# Shaping a minibinder against a bacterial four helix bundle

A lysine at the start of a helix was the most distinctive residue of this site on a bacterial four helix bundle protein. In the starting model, a 67-residue minibinder met it with both greasy and acidic side chains.

The target sequence: MQKFDLEDRTTEFAKRVIRLCKAVPKNSMNNRLIGQVVGSAGSVGANYREANDSLGKKDFVHRLKISRKESKEAIHWLELIAEANPELKTRMNDLFNEAKELRNILSAIIKKVEK

The starting binder: SMSFEEKFEKIVEGSKEAARENGISPDEARRTARRKLIEFALIPNVQVIIDLVKEEFERIGARRRAQ

Predicted structure:
């Protein structure tokens, strides 16, 4: 019930990404990766919230596709962080899975609305 | 935080012109609106559901005209 508030869930995802990023060693390579993933992770929820405030179906689908794009980008940056910081891989597994689940949820909503 | 019944009545009202334009009775329109609200219950934006209901009425109308 409460656990399927997608606005809260996407916010919690971004908070978990921020917590991961606090554990990433600070160097020029990692600092760039951190900036990218924090941006993408934050944008998933921001665009989802925009979709929920949309003017109708067309605007809703547009905003939802942007949110999904940002989730795909977050997955990409997480993969690069894991490559650069192999000691964090195991810790990142649940976060990877959550990003992929968010992507899949957003895709399912888009498909259902466009059908 | 609109209740299910509040959303339902808003959807029925917001889509009733499209129902009439497509030859859909008030009873059929209400059944369709309820079905769509249940199907898309995870979408909090009522206007999105209204648009989906209108599109369904247009599809029904087009299908019936083609027969």
């Amino acid at each position: 019930m409460q656990k399927f508030d997608l606005e809260d869930r996407t916010t919690e995802f971004a908070k978990r990404v921020i917590r991961l990023c606090k554990a990433v060693p600070k160097n020029s390579m990692n600092n760039r990766l951190i900036g990218q993933v924090v941006g993408s992770a934050g944008s998933v929820g921001a665009n989802y919230r925009e979709a929920n405030d949309s003017l109708g179906k067309k605007d809703f689908v547009h905003r939802l596709k942007i949110s999904r794009k940002e989730s795909k980008e977050a997955i990409h940056w997480l993969e690069l962080i894991a490559e650069a910081n192999p000691e964090l891989k195991t810790r990142m597994n649940d976060l990877f899975n959550e990003a992929k689940e968010l992507r899949n949820i957003l895709s399912a909503i888009i498909k259902k609305v466009e059908k | 935080s609109m209740s299910f019944e509040e959303k339902f009545e808003k959807i029925v009202e917001g889509s009733k012109e499209a129902a009439r334009e497509n030859g859909i009775s008030p009873d059929e329109a209400r059944r369709t609106a309820r079905r769509k609200l249940i199907e898309f219950a995870l979408i909090p934006n009522v206007q999105v559901i209204i648009d989906l209901v209108k599109e369904e009425f247009e599809r029904i109308g087009a299908r019936r005209r083609a027969q």

Every structure here was computed, and each verdict on binding is a prediction drawn from a modeled interface, with nothing measured.

That lysine was the target's Lys57, and it faced the binder's helix 3. The binder's helix 2 ended against target Lys112 and Val113, while the loop between these helices reached target Asn52, Ser54, Phe60 and Ile109. Each round made one or two swaps in the incumbent, the best binder so far.

## Helix 3 and the loop before it

Round 1 paired p.Leu42Ser with p.Asp51Ser and left predicted binding about the same, so the incumbent stayed. In the loop, Leu42 had only grazed target Tyr48, and serine found no lasting partner. On helix 3, Ser51 gave up the aspartate's hydrogen bond to the target's Lys57 backbone but rested against Gly56 and Lys57.

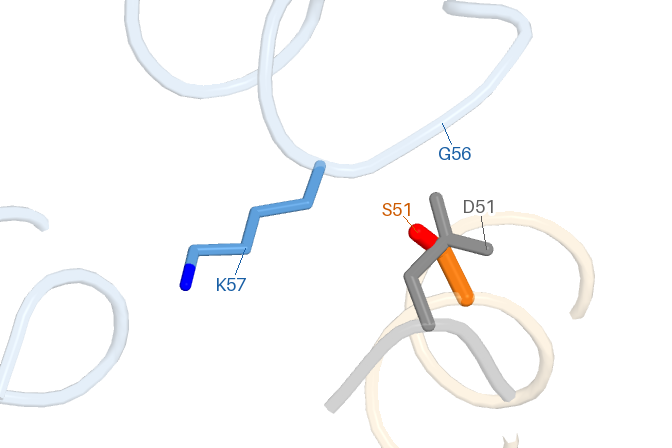
Binder p.Asp51Ser beside target Gly56 and Lys57, with the old side chain gray, the new one orange and target residues blue. Throughout, dashed lines are the polar contacts of just the one model drawn; the text follows the consensus of the predictions, so the two can differ.

In round 2, p.Leu52Val was expected to hurt and was dropped. Leu52 had lain against target Lys57 and Val113, and with valine the binder could not be placed reliably. The shorter side chain probably lacked the reach.

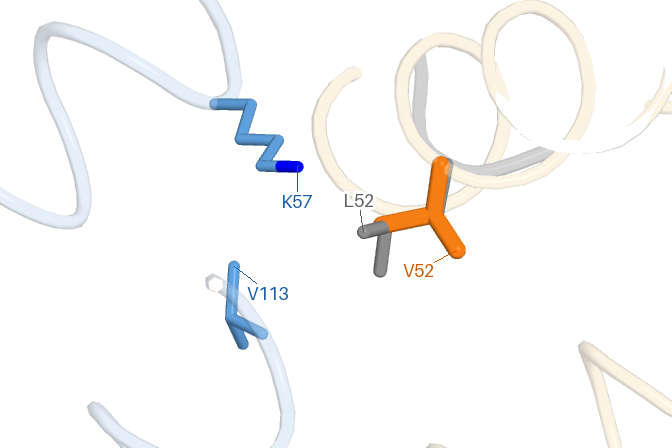
Binder p.Leu52Val with target Lys57 and Val113.

Round 3 tried p.Leu42Asp, a far better predicted binder that became the incumbent. A nearly idle leucine gave way to a salt bridge with target Lys112. Acid likely suited this lysine-rich edge of the site.

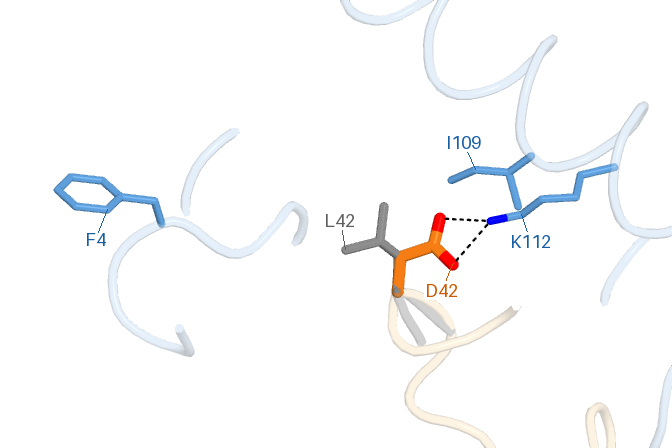
Binder p.Leu42Asp with target Phe4, Ile109 and Lys112.

With p.Asn45Pro, round 4 was predicted to bind far worse and was discarded. Asn45 had hydrogen-bonded to target Ser54 and to the backbone of Asn52 and Ser54. Proline cannot donate such bonds, and here it followed another proline, Pro44. No dependable complex emerged.

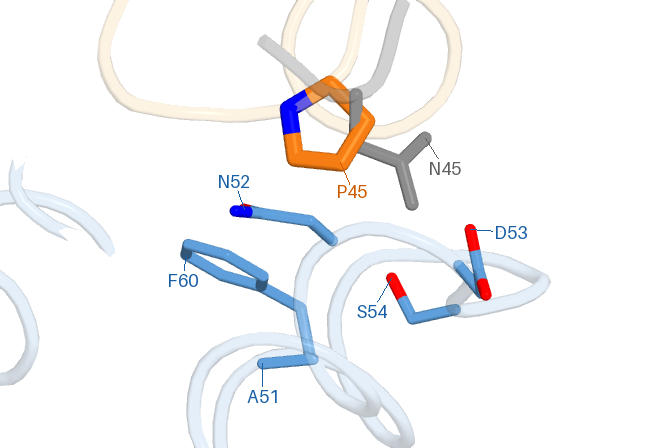
Binder p.Asn45Pro with target Asn52, Ser54 and Phe60.

Round 5 combined p.Pro44Ala with p.Asn45Pro, and the pair was expected to help, making a new incumbent. Position 44 moved from target Asn52 to Phe60, while Pro45 leaned on both. Binder Ile43 left Phe60, and Glu39 picked up packing against target Lys112. Asp42 traded its salt bridge for contact with target Gln2 and a backbone-to-backbone hydrogen bond with Lys3.

The asparagine's hydrogen bonds were evidently dispensable. Round 4's trouble more likely came from two consecutive prolines restricting the loop.

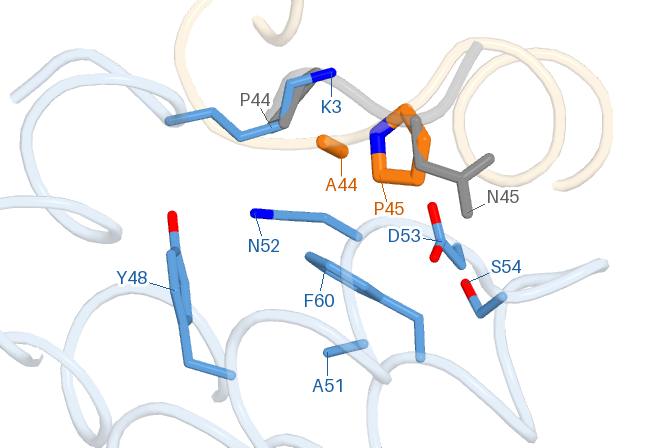
Binder p.Pro44Ala and p.Asn45Pro with target Asn52, Ser54 and Phe60.

## The surfaces around target Lys57 and Lys112

Round 6 brought p.Leu52Lys and p.Glu55Arg, a far poorer predicted binder that was set aside. Both original helix 3 residues had touched target Lys57, and Glu55 had formed a salt bridge with it. The variant had no convincing placement, plausibly because the new positive charges repelled that lysine.

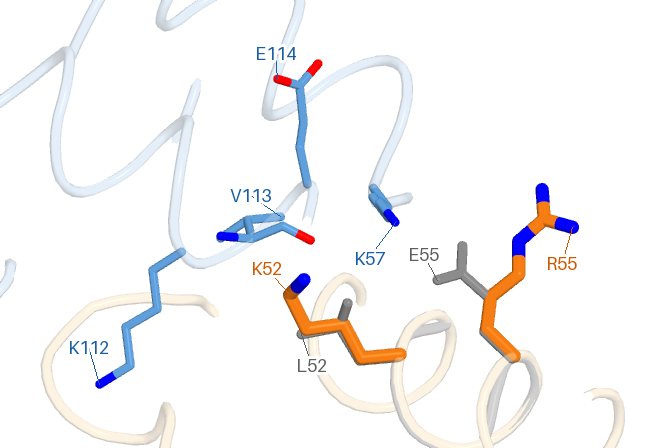
Binder p.Leu52Lys and p.Glu55Arg, laid onto the earlier design's pose, near target Lys57 and Val113.

The swaps of round 7, p.Phe40Arg and p.Asp42Pro, were expected to hurt badly and went no further. Phe40 had covered target Lys112 and Val113 from helix 2, and Asp42 had bonded to the target's Lys3 backbone. Arginine put like charge near Lys112, and proline removed a backbone NH. Either could explain why the modeled binding mode became uncertain.

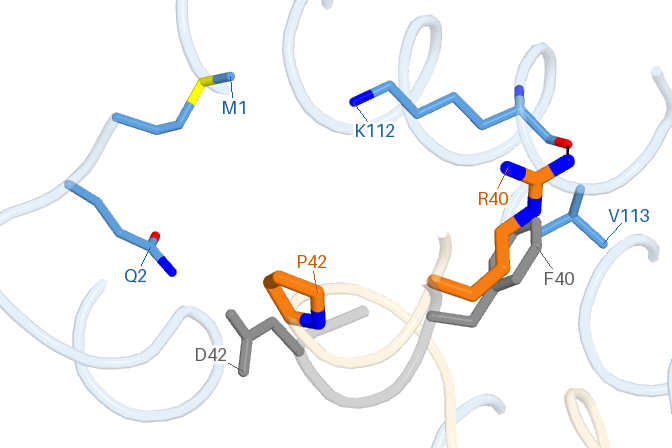
Binder p.Phe40Arg and p.Asp42Pro with target Gln2, Lys112 and Val113.

Round 8, p.Phe40Gln with p.Asp51Ile, was predicted to bind far worse and was rejected. Glutamine replaced the ring on target Lys112 and Val113, while isoleucine could not make the aspartate's hydrogen bond to Lys57. The complex was too uncertain to read. Since round 1 had tolerated losing Asp51, the ring was a suspect, though isoleucine's bulk may also have mattered.

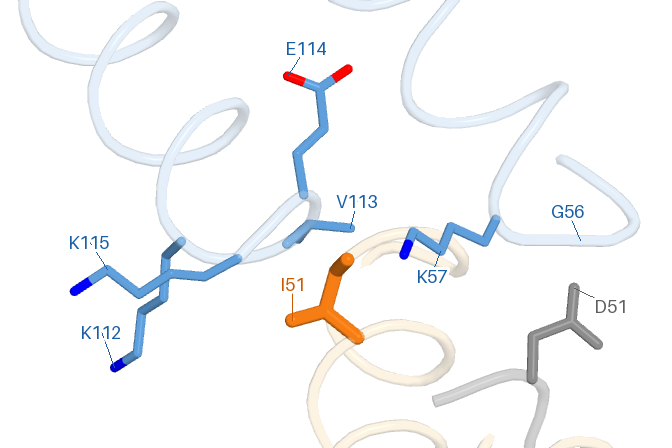
Binder p.Asp51Ile, laid onto the earlier design's pose, near target Gly56 and Lys57.

In round 9, p.Asp51Asn and p.Glu55Asp made a much poorer predicted binder, and the incumbent held. These conservative-looking swaps neutralized one acid facing target Lys57 and shortened the other, leaving no trustworthy fit. Asp55 may have been too short to preserve the salt bridge, but neither swap was tested alone.

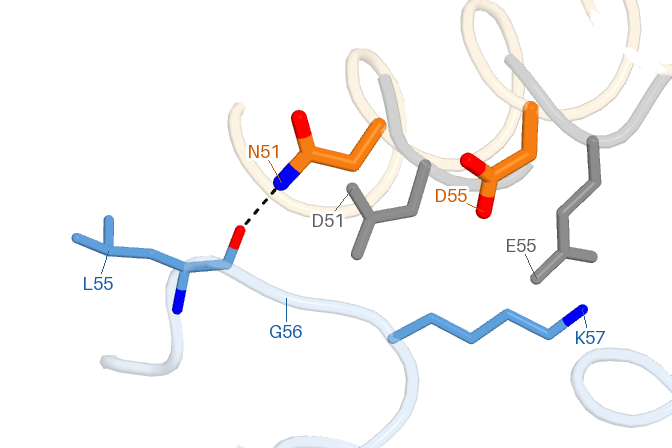
Binder p.Asp51Asn and p.Glu55Asp with target Leu55, Gly56 and Lys57.

Round 10 joined p.Ile43Asn to p.Glu55Val, a pair expected to hurt greatly and not kept. Ile43 had nestled against target Ile109 and Lys112, a largely hydrocarbon contact that a polar amide probably suited poorly. Valine meanwhile removed the charge paired with target Lys57. The model settled on no clear arrangement, and the blame could not be divided.

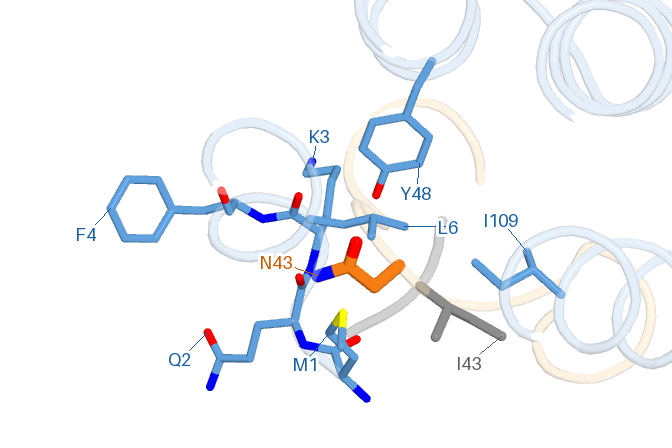
Binder p.Ile43Asn, laid onto the earlier design's pose, near target Phe4, Tyr48 and Ile109.

## The loop and its neighbors

For p.Pro45Tyr in round 11, predicted binding was far worse, and proline stayed. Its compact ring had fitted against target Asn52 and Phe60, whereas tyrosine yielded no credible complex. The larger ring may have crowded the site while also loosening the loop.

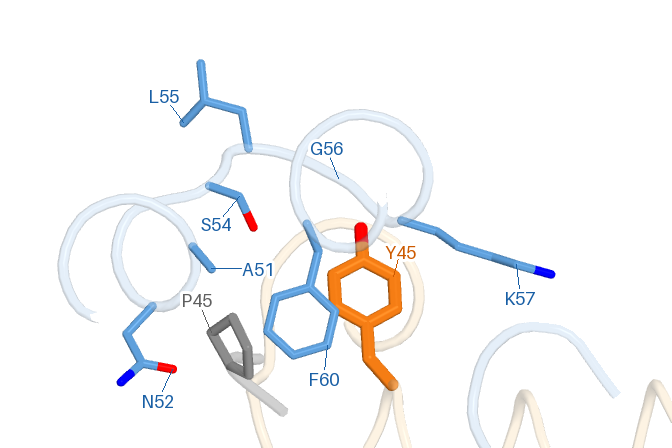
Binder p.Pro45Tyr, laid onto the earlier design's pose, near target Asn52, Ser54 and Phe60.

Round 12's p.Gln47Pro was expected to help and joined the incumbent. Both residues lay against target Leu55, so the contacts did not explain the gain. Proline is often comfortable in a helix's first turn, and it may have steadied the start of helix 3.

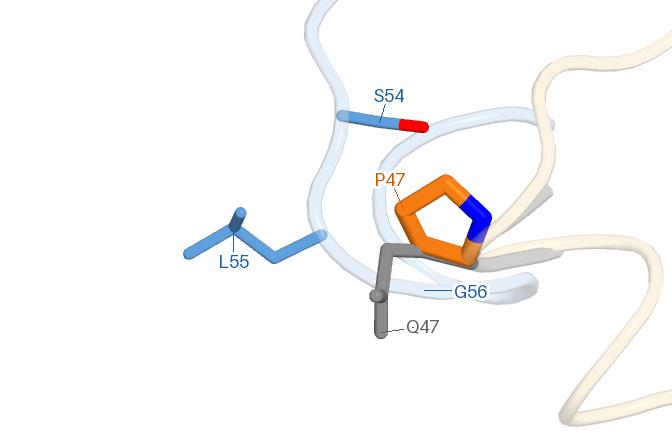
Binder p.Gln47Pro with target Ser54, Leu55 and Gly56.

Round 13 introduced p.Lys7Ala and p.Ala41Lys, giving a better predicted binder, and both were carried forward. Lys7 on helix 1 had sat close to the target's like-charged Lys3, while alanine made no steady contact. Loop position 41 went from no regular partner to brushing Lys3. Relief of repulsion at position 7 was plausible, but the new lysine was also positive and neither swap was isolated.

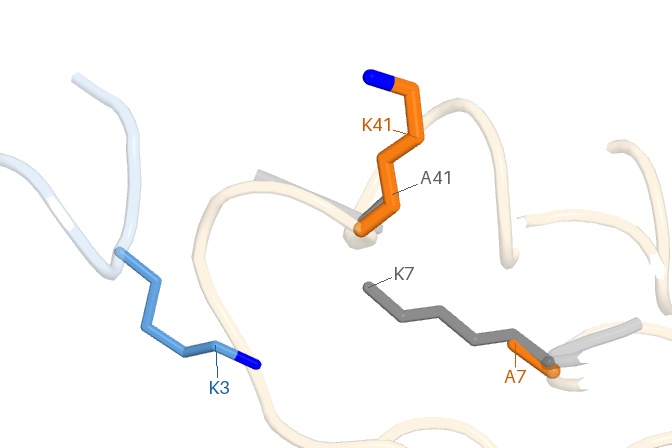
Binder p.Lys7Ala and p.Ala41Lys with target Lys3.

## The ridge from target Asn52 to Phe60

In round 14, p.Val48Lys was expected to hurt severely and was abandoned. Val48 on helix 3 had tucked against target Gly56, Lys57 and Phe60. With lysine, the binder found no secure position, probably because a long, positive side chain suited neither the snug space nor the neighboring charge.

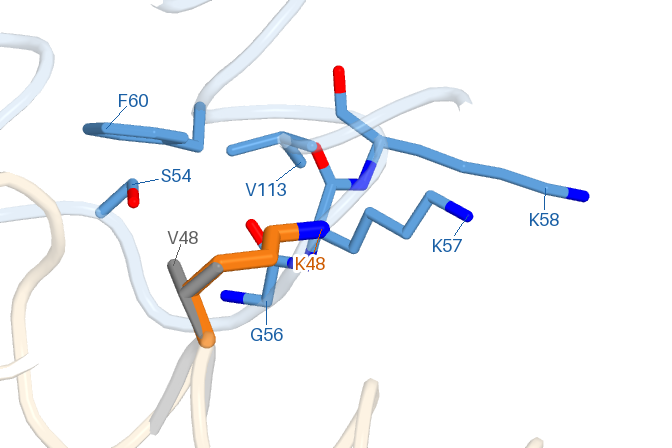
Binder p.Val48Lys, laid onto the earlier design's pose, near target Gly56, Lys57 and Phe60.

Round 15 tested p.Glu55His, which was predicted to bind worse and was passed over. Histidine still touched target Lys57 but made no salt bridge. Binder Val48 shifted from Lys57 toward Ser54, and Asp51 gained contact with Gly56. This lone swap suggested that glutamate's charge contributed beyond its packing.

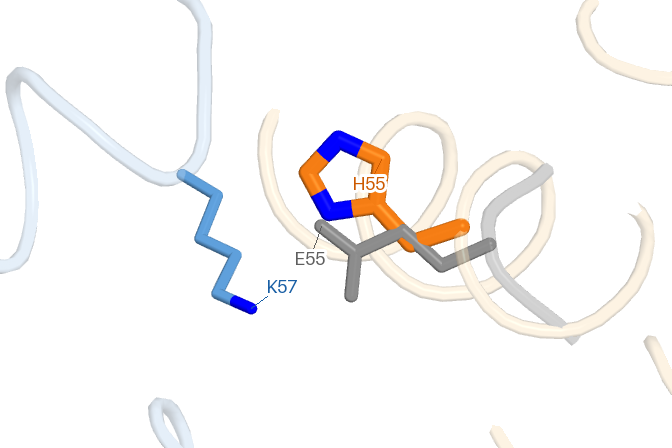
Binder p.Glu55His with target Lys57.

Together, p.Pro45Val and p.Leu52Ile made round 16 a poorer predicted binder, leaving the incumbent in place. Val45 kept target Asn52 but exchanged Phe60 for Phe4. Ile52 only skimmed target Lys57 and Val113, and binder Val48 lost Gly56. The looser fit at 52 echoed round 2, although either swap could have been responsible.

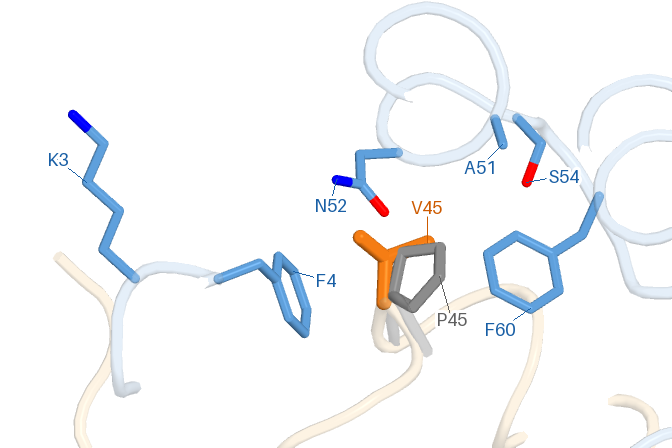
Binder p.Pro45Val with target Phe4, Asn52 and Phe60.

Round 17 made p.Ala44Pro, which was predicted to bind far worse, so alanine remained. Proline still touched target Phe60. Binder Glu39 gained a backbone hydrogen bond to target Lys112, while Ile43 lost its contact there. These small shifts hardly explained so large a drop, but the swap restored round 4's consecutive prolines, again suggesting a constrained loop.

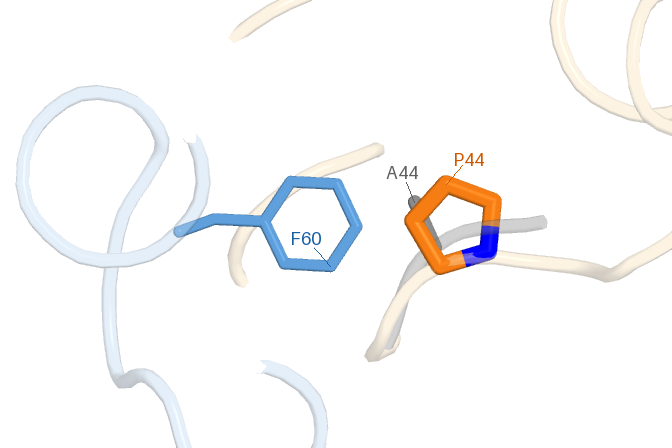
Binder p.Ala44Pro with target Phe60.

## The whole interface

The best design came from round 13 and carried p.Lys7Ala, p.Ala41Lys, p.Leu42Asp, p.Pro44Ala, p.Asn45Pro and p.Gln47Pro. It was predicted to bind far better than the start, with a confidently modeled interface.

Its sequence: SMSFEEAFEKIVEGSKEAARENGISPDEARRTARRKLIEFKDIAPVPVIIDLVKEEFERIGARRRAQ

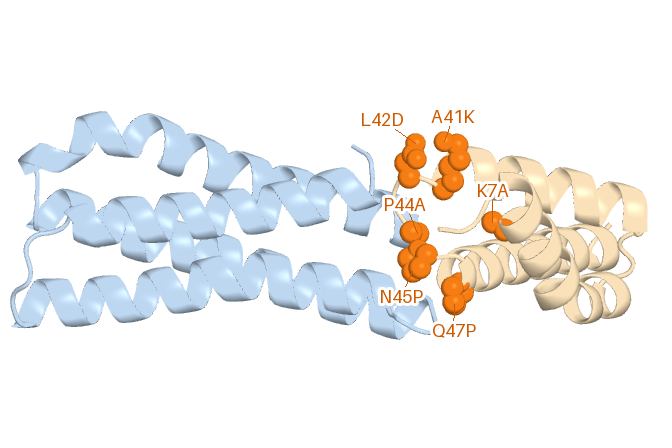
The final complex, with the target pale blue, the binder pale orange and side chains that differ from the start as orange spheres.

Around target Lys57, the predictions favored compact, hydrophobic Val48, the reach of Leu52 and the acid of Glu55 on the binder. Asp51 bonded to that lysine's backbone, though a variant with serine there held level. Binder Glu39, Phe40 and Ile43 covered target Lys112, with Phe40 also reaching Val113. Hydrophobic side chains appeared preferable at 40 and 43, on the evidence of paired swaps only.

In and beside the loop, the predictions favored Asp42 by the target's N-terminus, small Ala44 and compact Pro45 against target Phe60, and Pro47 beside target Leu55. They disfavored positive charge facing Lys57, beta-branched residues at 52, a bulky ring at 45, and prolines at both 44 and 45.